Side-chain replacements in a minibinder against a Porphyromonas polyketide cyclase

The target is a polyketide cyclase from Porphyromonas, possibly a single domain of the protein.

Target sequence: MKTFSSPEFPIKLDIPAVHSFLTDLTKVEPLIAKFGGEKVQTLSASEGELKLKVKTLGEVGLKLIDVAPNCITYQGVSTPIPLRLRIELTEREGKNYGQLLVDADVPPFLVGMVRGRIEPNLTKLGEIFGNTDLSEYLK

Starting binder sequence: EEEYVSKEAREALKDLLERLAESSGEDKEEVKEVLKQFEEKPEINLDKYYRILYWLFKSYEDEEDIDEKAKRNFKRFIKAVKKFEEEEEYED

Structure prediction before any mutation:
């Protein structure tokens, strides 16, 4: 199991609000649809599970499997390899930060190529979270 | 026969990796390392990893300026792996 990560990114909302957003995938789905555009089609969304059709991946999903005060974990469903997406939330000096992490069962000889494809996408996703007013998605 | 089918898939993947190593700027060093390990470890079973390999190379296909030779080698690899799986089904 190898871990890939985004840089830390600032979060404009307090931790409890972001936590509430991330633990209800019906609230997360509109953000994914907005930034996924033509590459992503939502197949179904519930509080605990999101199923998508993604251009390069086919039908994949995320299932909420663990909820801790400062870390939310989703299990990848029908992904090319077993993986989990974690979002870690921290507060330092009165400011809030997030970090996206992927734990994946990657064959050792492919780790470098997989990192090269995953980490730029994680960085981009972190920028979206950091630049988006998530309070608009809580309503 | 399994060695022959695996050899065909292995050659296609090697050719694909060589084209990517020559054309990919951002992933060049990572691709070269995979090629080196692939050459040093002939025991790697490519059939076991075809889903992750498919995903990796499909993501390259979506990028602009992907080498047409690389695309042809990707198709060769997938065809060779699929042929091997079909032959395993007929053994029963």
């Amino acid at each position: 199991m190898k871990t890939f990560s985004s840089p830390e990114f600032p979060i404009k909302l307090d931790i409890p609000a972001v936590h509430s957003f991330l633990t209800d995938l019906t609230k997360v789905e509109p953000l994914i649809a907005k930034f996924g555009g033509e590459k992503v089609q939502t197949l179904s969304a519930s509080e605990g599970e999101l199923k998508l059709k993604v251009k390069t991946l086919g039908e994949v999903g995320l299932k909420l499997i663990d909820v801790a005060p400062n870390c939310i974990t989703y299990q990848g469903v029908s992904t090319p390899i077993p993986l989990r997406l974690r979002i870690e939330l921290t507060e330092r000096e009165g400011k809030n930060y997030g970090q996206l992490l992927v734990d994946a069962d990657v064959p050792p000889f492919l780790v470098g190529m997989v990192r090269g494809r995953i980490e730029p996408n994680l960085t981009k996703l972190g920028e979206i979270f950091g630049n988006t007013d998530l309070s608009e998605y809580l309503k | 026969e399994e060695e022959y089918v695996s050899k065909e898939a292995r050659e296609a993947l090697k050719d694909l990796l060589e084209r990517l190593a020559e054309s990919s700027g951002e992933d060049k060093e990572e691709v070269k390392e995979v090629l080196k390990q692939f050459e040093e470890k002939p025991e790697i079973n490519l059939d076991k990893y075809y889903r992750i390999l498919y995903w990796l190379f499909k993501s390259y296909e979506d990028e602009e300026d992907i080498d047409e030779k690389a695309k042809r080698n990707f198709k060769r690899f997938i065809k060779a792996v699929k042929k091997f799986e079909e032959e395993e089904e007929y053994e029963d």

Every structure and outcome here reflects a computational prediction of the interface, not a laboratory measurement.

The first trial introduces L53→Y + L56→F into the starting binder, the initial baseline, and the result is a large decline in predicted binding. Both leucines lie in helix 3 and touch target L110, with L56 also reaching target M113, V114 and R117. The variant has no reliable bound pose. Two aromatic rings may be too bulky against this target helix, although their effects cannot be separated.

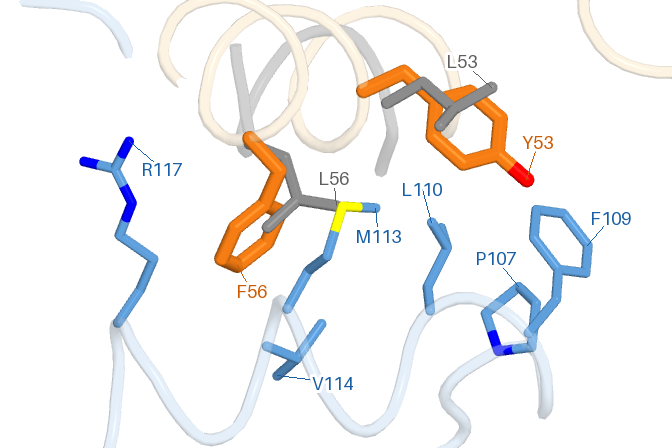
L53→Y + L56→F is shown near target L110, M113, V114 and R117, with old side chains gray, new ones orange and target residues blue. These views use one predicted model apiece and draw its polar contacts as dashes; some don't hold up in repeat predictions, and the text doesn't count them.

The L53→M + Y60→W variant, built from the same baseline, is predicted to be the weaker binder. Y60, further along helix 3, ordinarily rests against target M113 and R117. Both replacements remain hydrophobic, yet the complex again cannot be modelled with confidence, which suggests that shape matters as well as hydrophobicity.

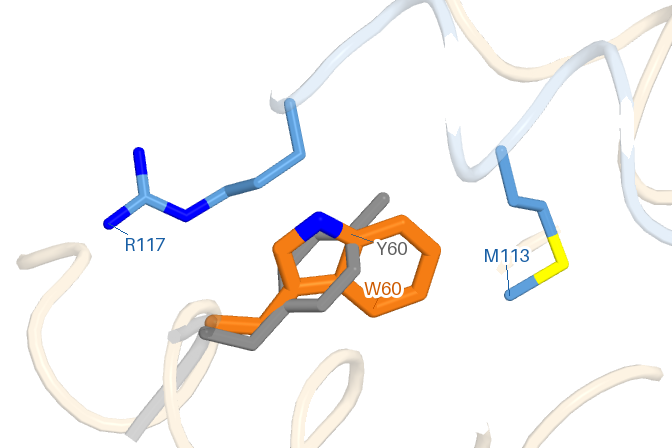
Y60→W is shown with target M113 and R117.

For V34→A + R51→G, the prediction is better binding. In helix 2, the smaller A34 keeps the valine's contacts with target F109 and M113 but gives up L110. In helix 3, glycine forfeits the arginine's hydrogen bonding to the backbone of target S78 and T79, and only grazes P80 and I81. Meanwhile binder F38 meets target F109, and binder I52 meets target P107. Trimming these side chains may let the helices settle differently, but neither replacement can be credited alone. The pair enters the baseline.

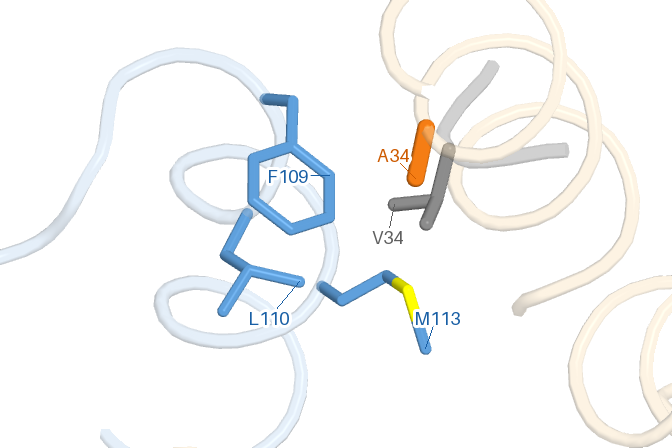
V34→A is shown with target F109, L110 and M113.

The V31→F variant looks, in prediction, like a worse binder than this new baseline. The helix 2 position still contacts target M113, but binder D27 loses its salt bridge to target R117, and binder E30 leaves target G112 and M113. New contacts, from binder L13 to target F109 and binder K48 to target D105, evidently do not compensate. The ring probably displaces the start of helix 2.

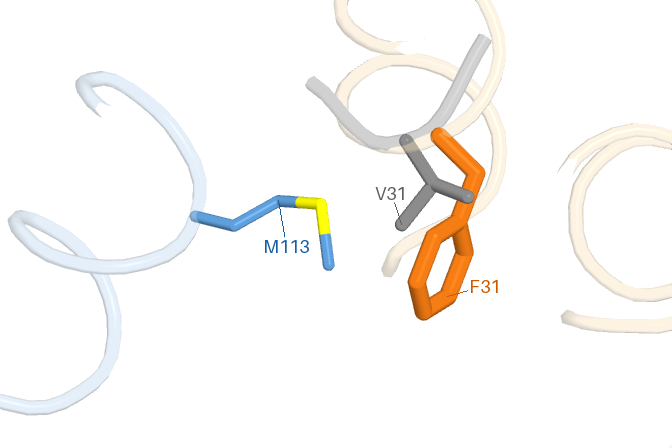
V31→F is shown with target M113.

In silico, the affinity of the L20→W variant declines sharply relative to the baseline. L20, in helix 1, only brushes target M113. Tryptophan packs against that methionine, but binder Y60 loses its own contact there, so closer contact from position 20 may disturb an existing fit.

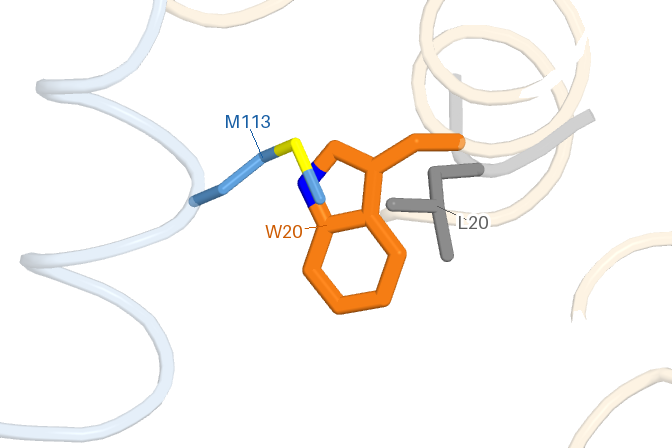
L20→W is shown with target M113, the old binder superposed on the new pose.

With L13→G, predicted binding goes down. This helix 1 leucine makes marginal contact with target F109, and glycine makes no persistent contact. Binder L46 and Y49 gain contact with F109, and I52 with target L110, so the interface does not readily explain the decline. The leucine may help support the binder's own fold.

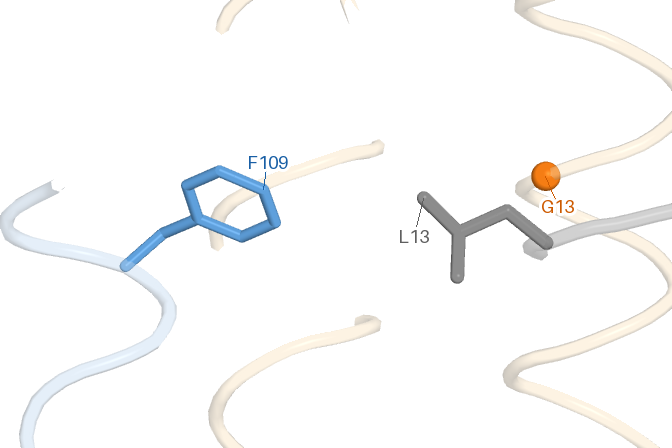
L13→G is shown with target F109.

Introducing L17→I + E26→Y brings a large fall in predicted binding. L17, in helix 1, lies against target M113, whereas the loop residue E26 has no lasting target contact. No dependable pose emerges. Isoleucine branches nearer the backbone and might fit the helix poorly, but the tyrosine could equally be responsible.

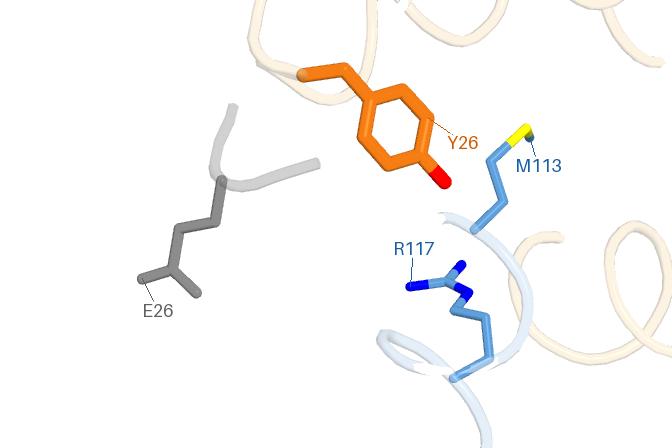
E26→Y is shown with target M113 and R117, the variant superposed on the earlier design's pose.

The L20→R + E30→M + L56→F variant is expected to bind much more weakly than the baseline. All three original binder residues adjoin target M113, with E30 also covering G112 and L56 covering V114 and R117. The variant's placement is uncertain. Added charge beside the methionine and added bulk at position 56 are both plausible causes.

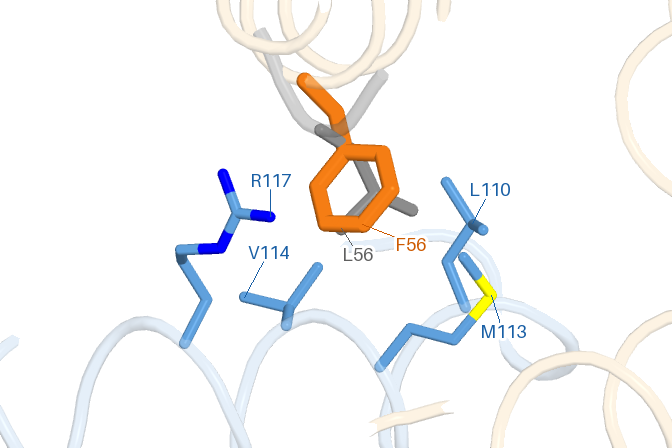
L56→F is shown with target L110, M113, V114 and R117.

For L13→I, the computed verdict is worse binding. Like glycine, isoleucine loses the light contact with target F109, although binder L56 gains one with target L110. Since even an isomer fails to substitute, the particular shape of leucine appears to matter, perhaps within the binder itself.

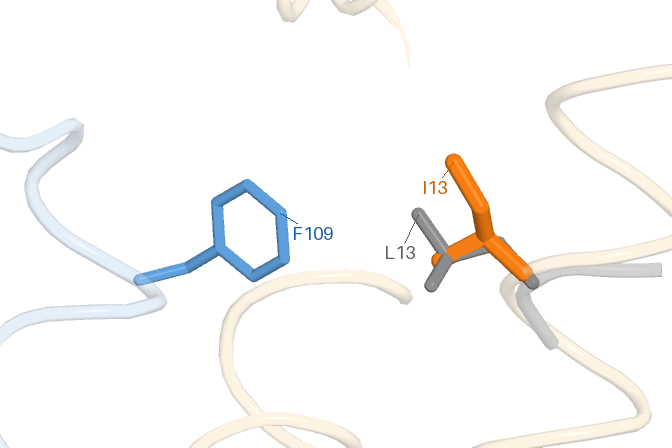
L13→I is shown with target F109.

The A34→Q + L56→R variant looks like a far worse binder in the model. A34 faces target F109 and M113, and L56 sits against M113, V114 and R117. With both replaced, no convincing pose is found. Glutamine may crowd a site that has accommodated valine and alanine, while arginine would bring positive charge close to target R117.

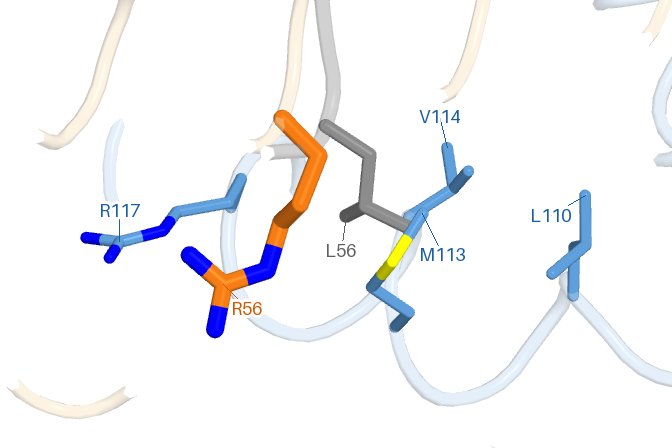
L56→R is shown with target L110, M113, V114 and R117.

The computed affinity of the L20→E variant falls far below that of the baseline. Glutamate packs on target M113, as binder L16 now does, but binder E30 and A34 lose that residue and the salt bridge from binder D27 to target R117 breaks. Tryptophan, arginine and glutamate have each accompanied steep declines, suggesting that position 20 needs a moderately sized nonpolar side chain.

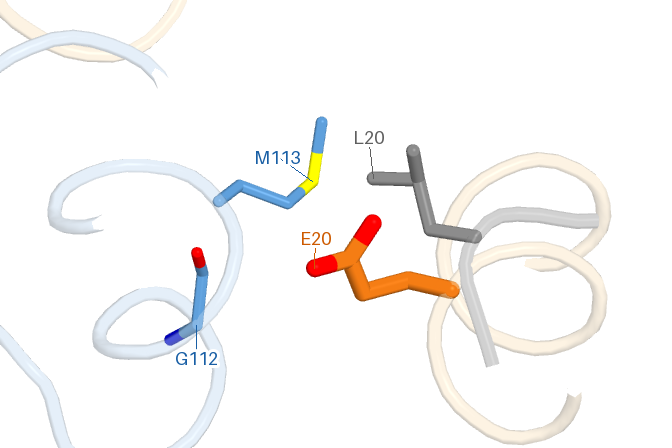
L20→E is shown with target G112 and M113, the old binder superposed on the new pose.

With E30→Y + L56→Y + Y60→W, predicted binding drops steeply. Each replacement enlarges a binder side chain that touches target M113, and two of them also border R117. The model yields no trustworthy complex, consistent with overcrowding around these target residues.

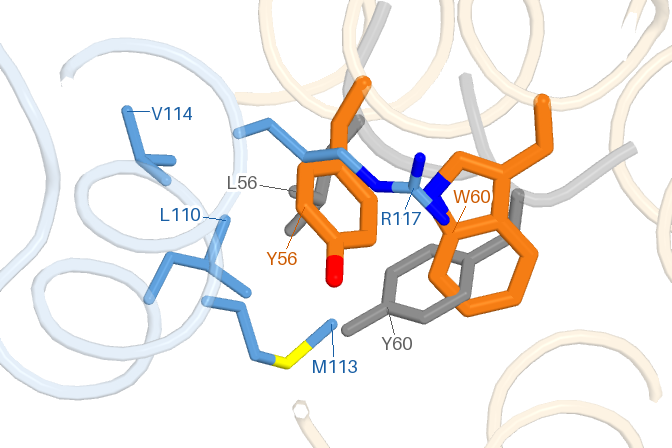
L56→Y + Y60→W is shown with target L110, M113, V114 and R117.

Introducing E30→T + I52→V + L56→Q gives essentially no shift in predicted binding. T30 retains target G112 and M113, while V52 in helix 3 keeps target I81, V106 and P107 and exchanges V114 for L110. Q56 lies against target L110, M113 and V114 and forms a backbone hydrogen bond with R117. Binder L17 and L53 gain target F109, but the D27 salt bridge and the Y60 contacts disappear. In this combination, position 56 thus tolerates a neutral polar residue near leucine's size. The baseline is unchanged.

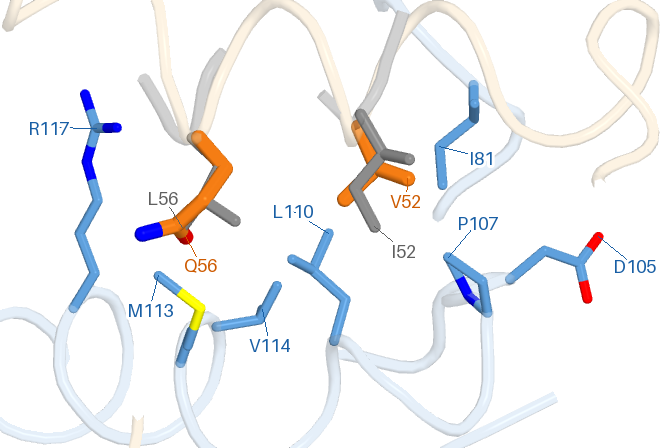
I52→V + L56→Q is shown with target I81, P107, L110, M113, V114 and R117.

The D65→L variant is predicted to be a stronger binder than the baseline. The aspartate, in the loop after helix 3, has no stable target contact. Leucine lightly touches target R117, and binder L13 gains packing on target F109. Nonpolar contact with the arginine's aliphatic stem may help, although so faint a contact is an incomplete explanation. This replacement is carried forward.

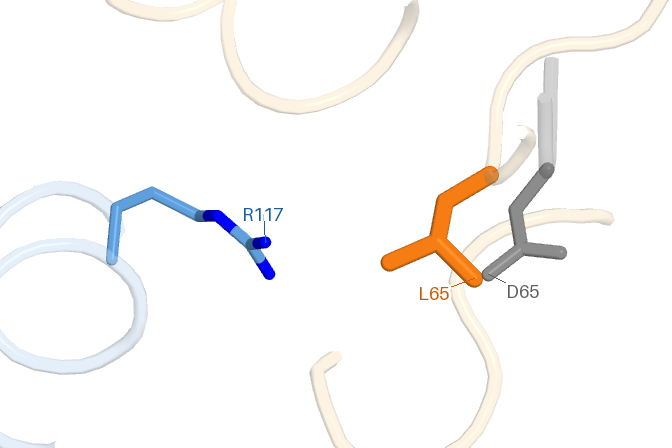
D65→L is shown with target R117.

For S23→V + K58→R + E87→L, the prediction is better binding. Positions 23 in helix 1 and 87 in helix 5 have no steady target contact before or after. R58 in helix 3 just reaches target T56, where lysine had no steady contact, and binder A34 loses target F109. These contacts do not account for the gain, which may be indirect. All three replacements join the baseline.

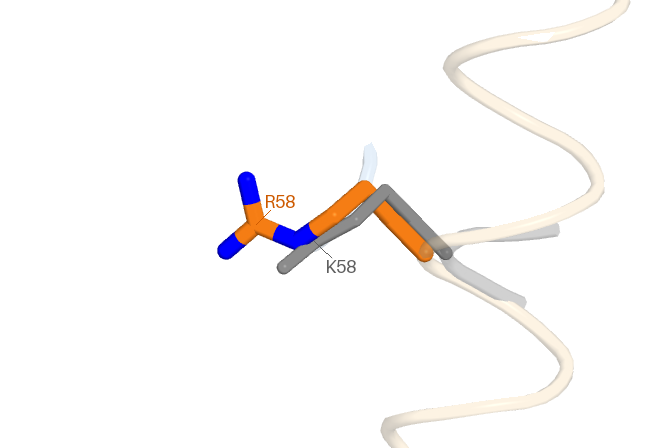
K58→R is shown, with no target residue close enough to be drawn.

The F38→N + Y49→R + Y60→L variant looks, computationally, like a much worse binder than the baseline. N38 in helix 2 scarcely touches the target F109 that phenylalanine covered, R49 in helix 3 loses target P107, and L60 keeps target R117 but not M113. The D27 salt bridge and E30 packing also vanish, despite new contacts from binder L17, E26 and A34. Removing three aromatic rings probably strips away useful nonpolar surface.

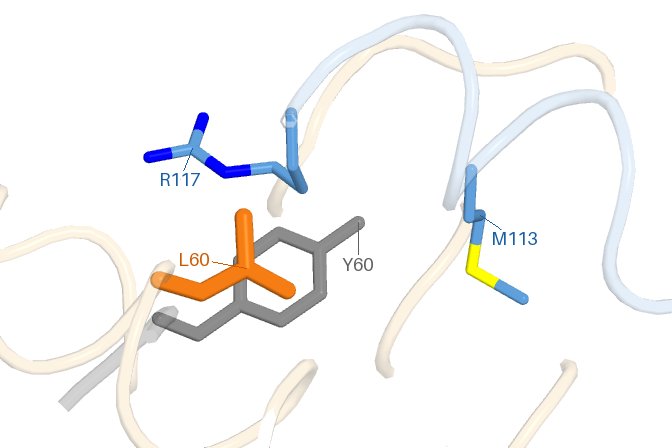
Y60→L is shown with target M113 and R117.

The best design overall is therefore S23→V + V34→A + R51→G + K58→R + D65→L + E87→L. It has a confidently modelled interface and is predicted to bind far better than the starting binder.

Final binder sequence: EEEYVSKEAREALKDLLERLAEVSGEDKEEVKEALKQFEEKPEINLDKYYGILYWLFRSYEDEELIDEKAKRNFKRFIKAVKKFEELEEYED

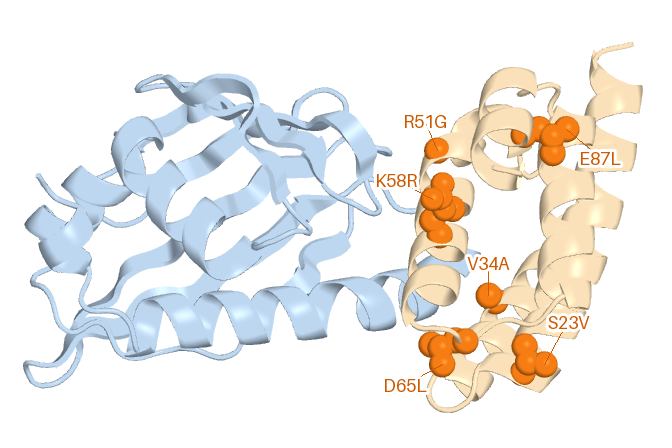
The final complex is shown with the target pale blue, the binder pale orange and the side chains that differ from the start as orange spheres.

The predictions favor a close, largely nonpolar fit along the target helix bearing F109, L110, M113 and V114. On the binder, this comes from aliphatic L17, V31, I52, L53 and L56, a small residue at 34, and aromatic F38, Y49 and Y60. Binder W55, never varied, bridges target L57, P80, V114, R117 and I118. Target R117 is met by acidic D27 and E63 and a hydrogen bond from S59, while binder D62 pairs with target K55.

The predictions also favor keeping leucine at binder positions 13 and 20, despite their limited target contact. They disfavor added bulk at 20 and 31, charge at 20, and combinations that put an aromatic residue or arginine at 56 or tryptophan at 60. The modelled gains come from trimming positions 34 and 51 together and from peripheral changes such as leucine at 65, with the central packing largely preserved.